# A helical minibinder against an ABM domain

The site on this ABM domain-containing protein from Ktedonobacterales poses a problem of mixed chemistry. Helices, strands and loops present aromatic, aliphatic and proline side chains alongside charged and polar ones. A binder has to cover the nonpolar surface while leaving the polar groups access to water or hydrogen-bonding partners.

Target sequence: MNITKVQYTVRAEYAAQNKANIDRVVSELRALQRTDLQYSVFVQDDGKTFIHLPRFASKEAEEVFSSLESFKTFVSELQASQPEVPPQAVHLSIVASTNDMLS

Starting minibinder: SKKLFKRVRQLKEEMEKTGSPVYTRFSLLEVQWYLRRIERKLHDFEHGHHHDHDHDHEHFTEEELIELKPMHEELVKEMEEKIKKLMQ

Backbone model:
């Protein structure tokens, strides 16, 4: 099982909008009531460096997520905001977890 | 100098290898960010403008910019189709 960690730094004036857009993505995901994906987003103490940890049990779950209109809007607006540090994605392998999500 | 192009090609290869839509979507944002910055520097070079803000830590020599222009044009063309499909 692989996780993609994404980290980026937005301009300070865009941070509130970025949070609002992420909230919309999370709300849309929750309405789907799926058990085959997990999505957590964190902000560092600077208030503007974001870390996304999407986790999918299948390629189909990932396609569902990537097709969300809220996610497409989030991506488009993030691009237009001209982040201070661009998104950088890293592949991670799970060493261990207390949850058997995505079984 | 050319490290940004090496990063862009590296990301292109990884996107193709993994086939992950989420990895690809975010990695294309990284690619677009680099290409936009190169394009701005080429534009400033061609028009004699040097209006970089304090936050721009990457500087290209004149010789580097002349070499980068055709590479940038090629990479933009290669990536436009992929970006367009994913941003729909």
């Amino acid at each position: 099982m692989n996780i993609t960690k994404v980290q980026y730094t937005v301009r300070a004036e865009y941070a509130a909008q970025n949070k609002a857009n992420i909230d919309r993505v999370v709300s849309e995901l929750r309405a789907l009531q799926r058990t085959d994906l997990q999505y957590s987003v964190f902000v560092q103490d600077d208030g503007k460096t974001f870390i996304h940890l999407p986790r999918f049990a299948s390629k189909e779950a990932e396609e569902v997520f990537s097709s969300l209109e809220s996610f497409k809007t989030f991506v488009s607006e993030l691009q237009a905001s001209q982040p201070e540090v661009p998104p950088q994605a890293v592949h991670l392998s799970i060493v261990a977890s207390t949850n058997d999500m995505l079984s | 100098s050319k490290k940004l192009f090496k990063r862009v090609r590296q990301l292109k290869e990884e996107m193709e290898k993994t086939g992950s839509p989420v990895y690809t979507r975010f990695s294309l944002l990284e690619v677009q960010w680099y290409l936009r910055r190169i394009e701005r520097k080429l534009h400033d070079f061609e028009h004699g403008h040097h209006h970089d803000h304090d936050h721009d830590h990457e500087h290209f020599t004149e010789e580097e910019l002349i070499e980068l222009k055709p590479m940038h044009e090629e990479l933009v063309k290669e990536m436009e189709e992929k970006i367009k499909k994913l941003m729909q």

All structures and binding changes here come from a computational model, and none is measured.

The binder initially lies on the site mainly through its second helix. Its Val22 touches target Phe56, Glu62 and Phe65, its Phe26 meets target Val6, Phe71, Phe74 and Pro87, and its Leu29 and Trp33 extend the interface toward the target's proline-rich loop. Each variant makes one or more swaps in the binder and is compared with the parent, the best design up to that point.

## 1. Arg36 to Leu

The predicted effect of Arg36 to Leu on binding is strongly negative. In the parent, this second-helix arginine donates a hydrogen bond to the backbone of target Gln79. Leucine is shorter and has no side-chain donor, so losing that polar link is a plausible cause. The variant cannot be placed on the target with confidence, however, so its contacts are unknown. Arg36 stays.

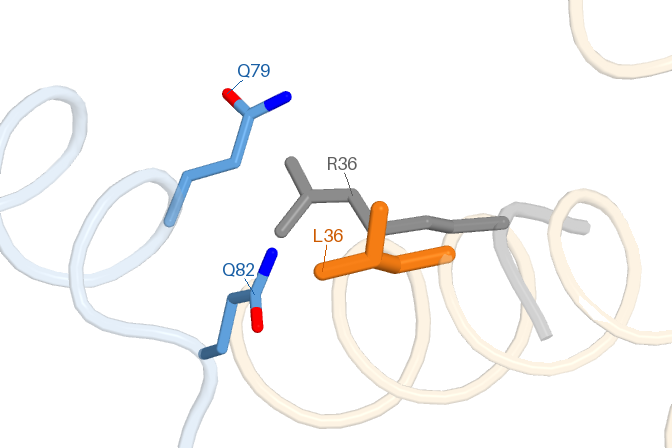
Arg36 to Leu, laid onto the parent's pose near target Gln79 and Gln82, with the old side chain gray, the new one orange and target residues blue. In every panel, a dashed line is a polar contact in that particular model; the description keeps to bonds found in a majority of the models.

## 2. Arg25 to Met

For Arg25 to Met, the computed verdict on binding is favorable. The second-helix arginine rests against target Phe71 and Val75, whereas methionine touches only Phe71. Elsewhere, binder Met87 gains contact with target Lys72, while binder Gly19 loses its backbone hydrogen bond to target Lys59 and binder Gln32 stops packing against target Gln79.

An uncharged side chain may suit this nonpolar patch in the present setting, but the contacts alone do not account for the gain. This variant becomes the parent.

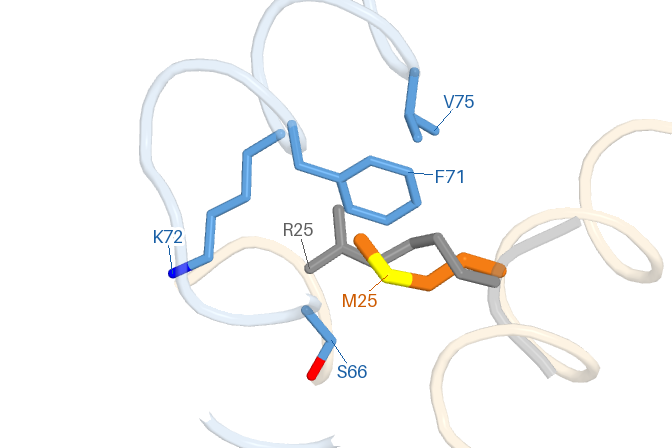
Arg25 to Met beside target Ser66, Phe71, Lys72 and Val75.

## 3. Glu14 to His, Tyr23 to Arg and Glu30 to Phe

Carrying Glu14 to His, Tyr23 to Arg and Glu30 to Phe, the modelled complex appears less stable than the parent's. In this comparison, neither residue at first-helix position 14 holds a steady contact. On the second helix, Tyr23 lies against target Ala89 and His91, while arginine touches Thr4 and His91. Phe30 meets target Pro86 and Gln88, just as the glutamate does.

A flexible cation may cover the target strand less well than a flat ring, but no single swap can be blamed. None is kept.

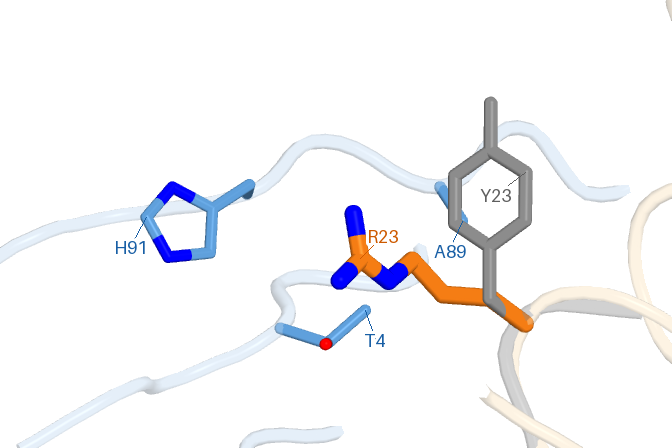
Tyr23 to Arg with target Thr4, Ala89 and His91.

## 4. Phe26 to Tyr, Gln32 to Leu and Tyr34 to Lys

With Phe26 to Tyr, Gln32 to Leu and Tyr34 to Lys, all on the second helix, the variant is predicted to be a weaker binder. Tyr26 keeps the phenylalanine's partners but brings a hydroxyl into largely nonpolar surroundings. Leu32 exchanges a hydrogen bond to target Gln79 for simple packing, and Lys34 gives up the tyrosine's glancing contact with target Pro86 and Gln88.

Burying the hydroxyl or losing the hydrogen bond could each be costly, and this variant cannot separate them. The parent stands.

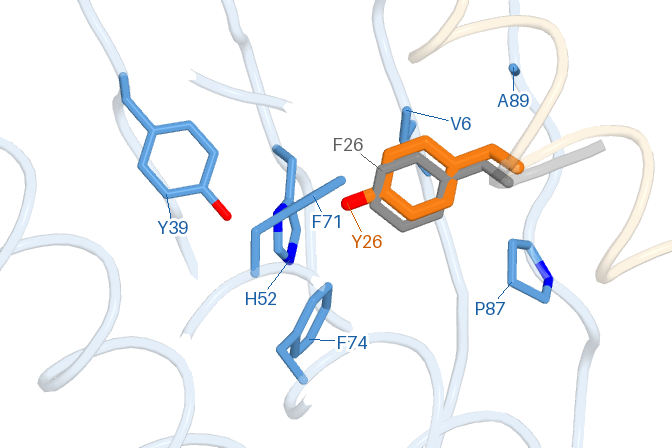
Phe26 to Tyr among target Val6, Tyr39, His52, Phe71, Phe74, Pro87 and Ala89.

## 5. Gln32 to Tyr, Leu86 to Phe and Met87 to Glu

Together, Gln32 to Tyr, Leu86 to Phe and Met87 to Glu have a negative predicted effect on binding. Tyr32 leans on target Gln79 without the glutamine's hydrogen bond. On the third helix, Phe86 only grazes target Lys72, as leucine does. Met87 lies against target Lys72 and Val75, but glutamate finds no lasting partner, even with that lysine nearby.

The carboxylate may prefer water to this partly nonpolar surface, although the other swaps could contribute. All are discarded.

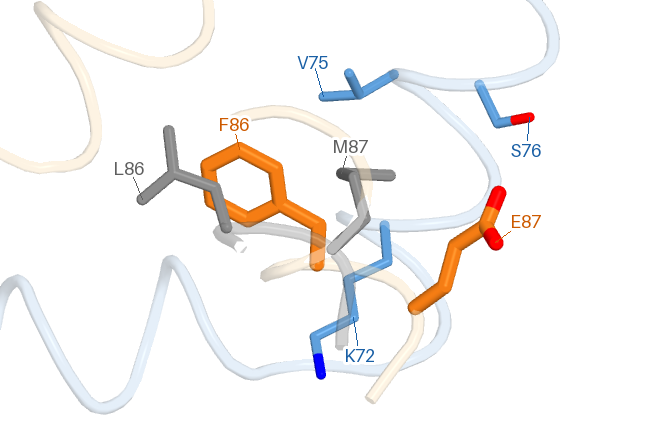
Met87 to Glu and Leu86 to Phe near target Lys72, Val75 and Ser76.

## 6. Phe26 to Leu

For Phe26 to Leu, the predicted verdict is strongly unfavorable. From the binder's second helix, the phenylalanine reaches target Val6, Phe71, Phe74 and Pro87. Leucine retains only Val6.

Both side chains are hydrophobic, so the loss probably reflects size and shape. A broad ring can span this pocket and meet the target's own aromatic rings, where a shorter, branched chain leaves space unfilled. Phe26 is retained.

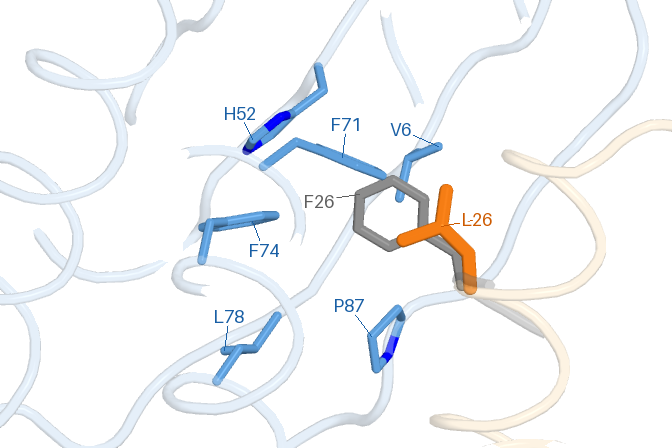
Phe26 to Leu among target Val6, His52, Phe71, Phe74, Leu78 and Pro87.

## 7. Ser20 to Arg, Met25 to Phe and Leu86 to Ile

With Ser20 to Arg, Met25 to Phe and Leu86 to Ile, the computed complex looks less stable than the parent's. Ser20, in the loop before the second helix, hydrogen-bonds to target Glu62. Arginine forms a salt bridge there, touches target Asn2 and hydrogen-bonds to target Thr4 and His91. Phe25 adds target Ser66 and Val75 to its Phe71 contact, and Ile86 remains marginal.

These richer contacts do not explain the decline. Larger side chains may bring crowding or desolvation costs that outweigh their new interactions. The parent is unchanged.

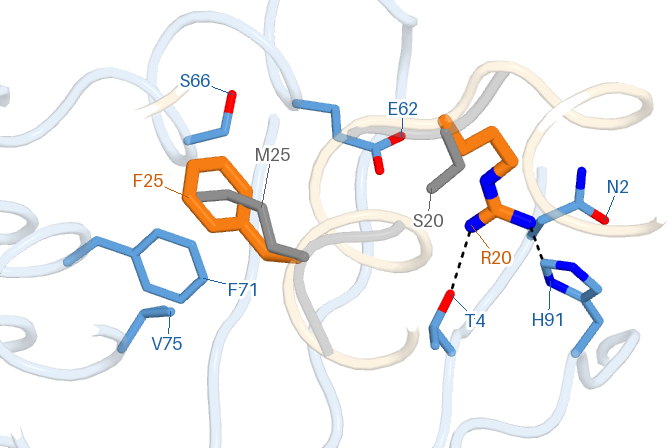
Ser20 to Arg and Met25 to Phe with target Asn2, Thr4, Glu62, Ser66, Phe71, Val75 and His91.

## 8. Lys3 to Arg

The Lys3 to Arg variant is expected to bind about as well as the parent. Neither side chain, near the start of the first helix, makes steady contact with the target. A swap that preserves charge away from the interface has little to alter, and Lys3 stays.

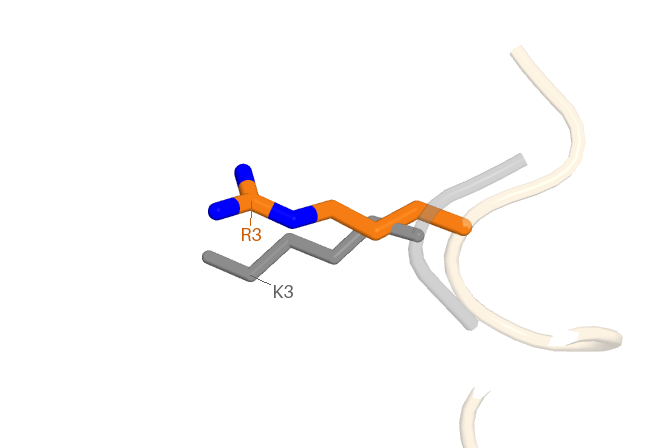
Lys3 to Arg, with no target residue close enough to draw.

## 9. Gly19 to Asn

The modelled effect of Gly19 to Asn on binding is neutral. The loop glycine only brushes target Lys59, whereas asparagine hydrogen-bonds to it, with the backbone also taking part. Binder Pro21 gains contact with the same lysine, while binder Glu30 loses its packing against target Gln88.

Water competes for an exposed lysine, which may be why the new bonds bring no net benefit. Gly19 remains.

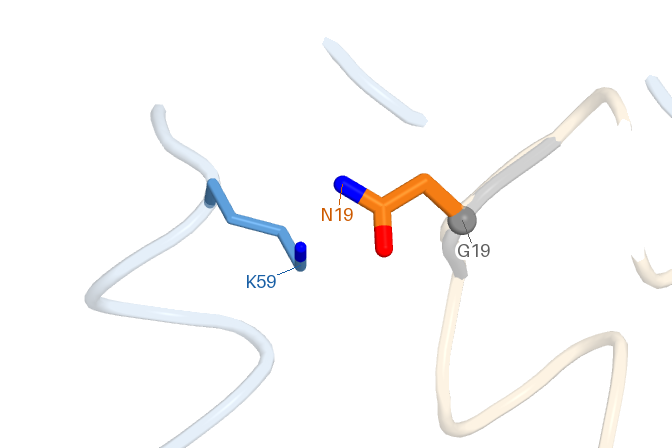
Gly19 to Asn beside target Lys59.

## 10. Glu30 to Gln

For Glu30 to Gln, the computed binding verdict is neutral. The second-helix glutamate rests on target Pro86 and Gln88, and glutamine keeps both while adding Pro87. The side chains are nearly the same shape, which suggests that packing here does not depend on the negative charge. The parent keeps Glu30.

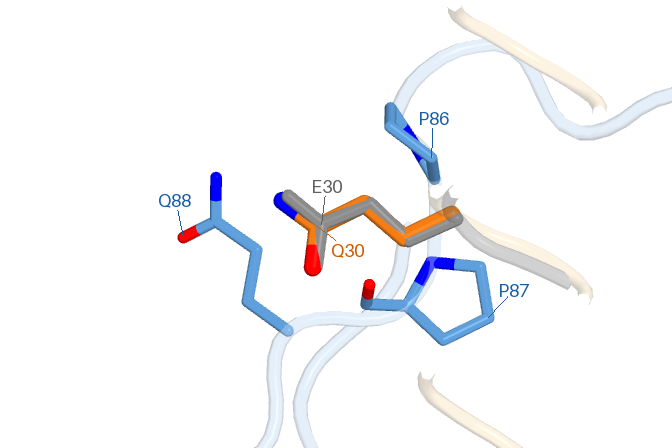
Glu30 to Gln against target Pro86, Pro87 and Gln88.

## 11. Val8 to Phe, Met15 to Leu and Val76 to Ile

Carrying Val8 to Phe, Met15 to Leu and Val76 to Ile, the predicted complex appears more stable than the parent's. Positions 8 and 15 lie in the first helix and position 76 in the third, and none touches the target steadily before or after. Binder Met87 moves from target Lys72 to Ser66 and Ser67, while binder Phe26 and Glu30 lose contact with target Pro87 and Gln88, respectively.

The benefit is presumably indirect, perhaps through altered packing among the binder's helices, and cannot be assigned to one swap. All three pass into the new parent.

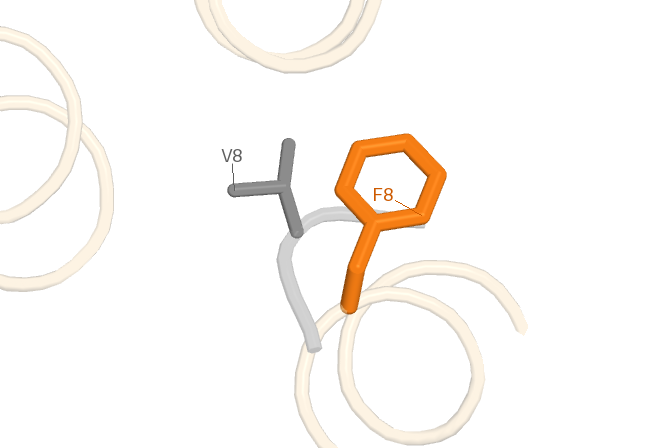
Val8 to Phe, with no target residue near enough to show.

## 12. Glu14 to Ser

As a variant of the new parent, Glu14 to Ser is predicted to bind about equally well. Here the first-helix glutamate touches and hydrogen-bonds to target His91, and the shorter serine loses that contact. The interaction therefore seems dispensable, as polar contacts at an interface's edge often are. With nothing gained, Glu14 stays.

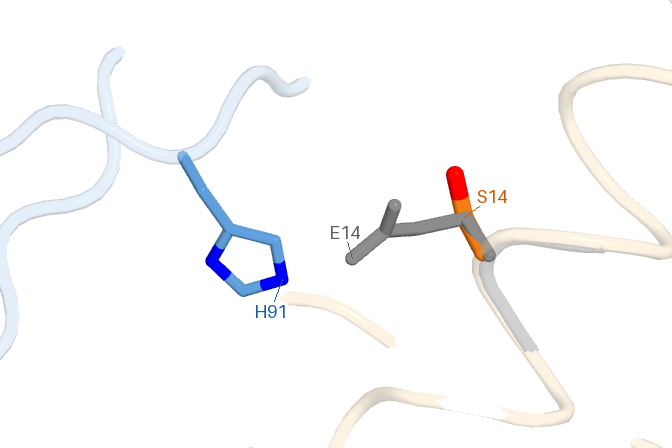
Glu14 to Ser near target His91.

## 13. Ser20 to Asn

Ser20 to Asn has a strongly negative effect on predicted binding. The loop serine's hydroxyl hydrogen-bonds to target Glu62. Asparagine merely presses against that glutamate and bonds to target Asn2 instead.

The result suggests that a compact donor is needed to meet the carboxylate at the right distance and angle. This also fits variant 7, where the much longer arginine reaches Glu62 in a design that fares worse. Ser20 is kept.

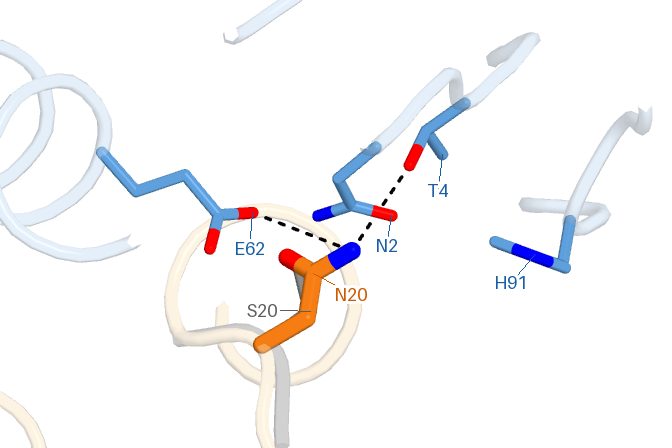
Ser20 to Asn with target Asn2, Thr4, Glu62 and His91.

## 14. Arg7 to Glu

For Arg7 to Glu, the modelled verdict is strongly unfavorable. The first-helix arginine lies against target Gln88, and glutamate has no steady contact. That modest difference hardly explains so large a loss. Charge reversal may disturb the binder's own helices or its electrostatic match with the target. Arg7 remains.

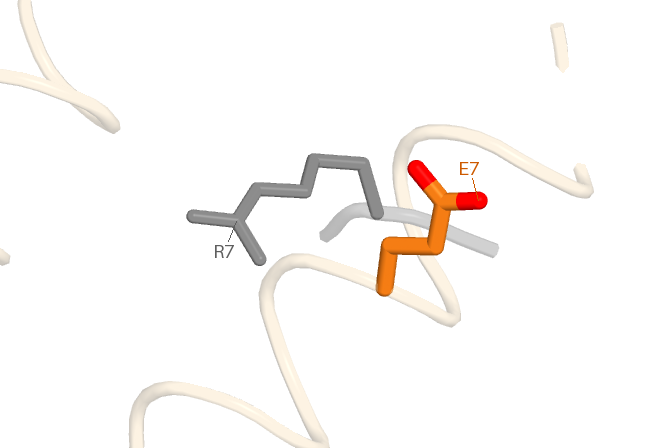
Arg7 to Glu, with the parent laid onto the variant's pose and no target residue close enough to draw.

## 15. Met25 to Arg

Carrying Met25 to Arg, the computed complex appears about as stable as the parent's. Both side chains rest on target Phe71, while binder Met87 trades contact with target Ser67 for Glu63.

This reverses the swap of variant 2 without reversing its gain. Methionine's advantage may thus depend on the rest of the binder, and arginine's aliphatic stem seems able to cover the ring adequately. Met25 stays.

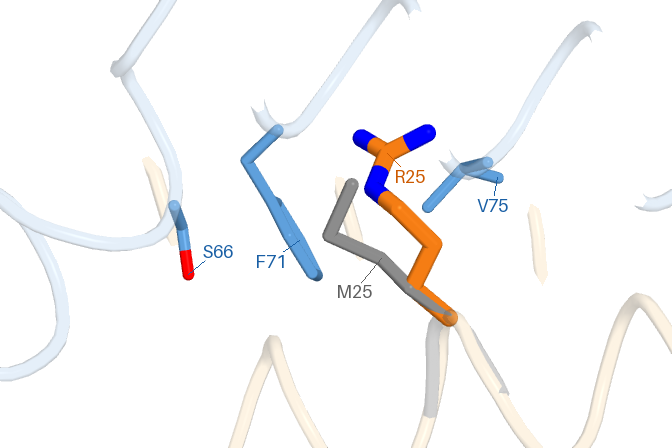
Met25 to Arg beside target Ser66, Phe71 and Val75.

## 16. Met25 to Ile, Gln32 to Asn and Leu86 to Met

With Met25 to Ile, Gln32 to Asn and Leu86 to Met, the variant is expected to bind about as well as the parent. Ile25 adds target Val75 to the Phe71 contact, and Asn32 settles against target Gln79, which the glutamine only skims in this parent. Met86, like leucine, stays at the fringe near target Glu63. These positions appear tolerant, although opposing effects could cancel. None of the swaps is adopted.

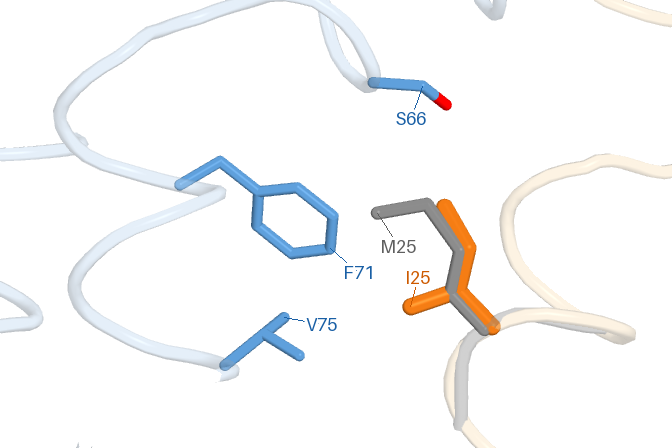
Met25 to Ile beside target Ser66, Phe71 and Val75.

## What the target wants from a binder

The best design is variant 11, which differs from the start by Val8 to Phe, Met15 to Leu, Arg25 to Met and Val76 to Ile. It is predicted to bind far better than the starting design, with a confidently modelled interface.

Final sequence: SKKLFKRFRQLKEELEKTGSPVYTMFSLLEVQWYLRRIERKLHDFEHGHHHDHDHDHEHFTEEELIELKPMHEELIKEMEEKIKKLMQ

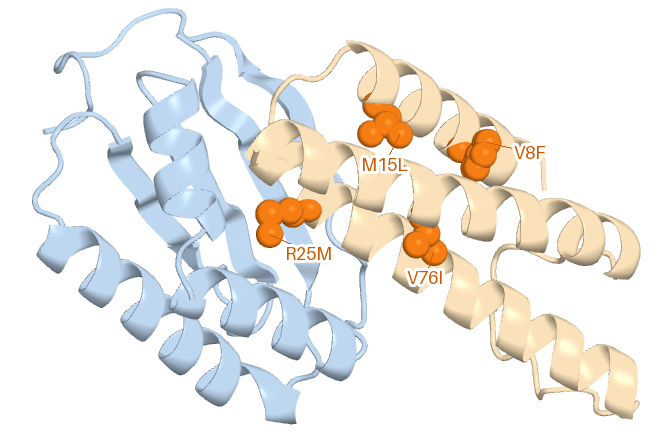
The final complex, with the target pale blue, the binder pale orange and side chains that differ from the start as orange spheres.

The predictions favor a binder with phenylalanine at position 26, filling the pocket of target Val6, Phe71 and Phe74, and a small hydroxyl at position 20 for target Glu62. They also favor arginine at position 7, beside target Gln88, and at position 36, which touches target Gln82 in the final model. Binder Val22, Leu29 and Trp33 supply further nonpolar packing, though they are never varied. Binder Tyr23 and Met87 seem worth keeping, on the weaker evidence of combined swaps.

Binder position 25 accepts several side chains able to cover target Phe71, and positions 14, 19 and 30 allow some freedom. Hydrophobic swaps away from the interface can also help. The predictions argue against leucine at 26 or 36, asparagine at 20 and a negative charge at 7, and against assuming that extra contacts mean tighter binding.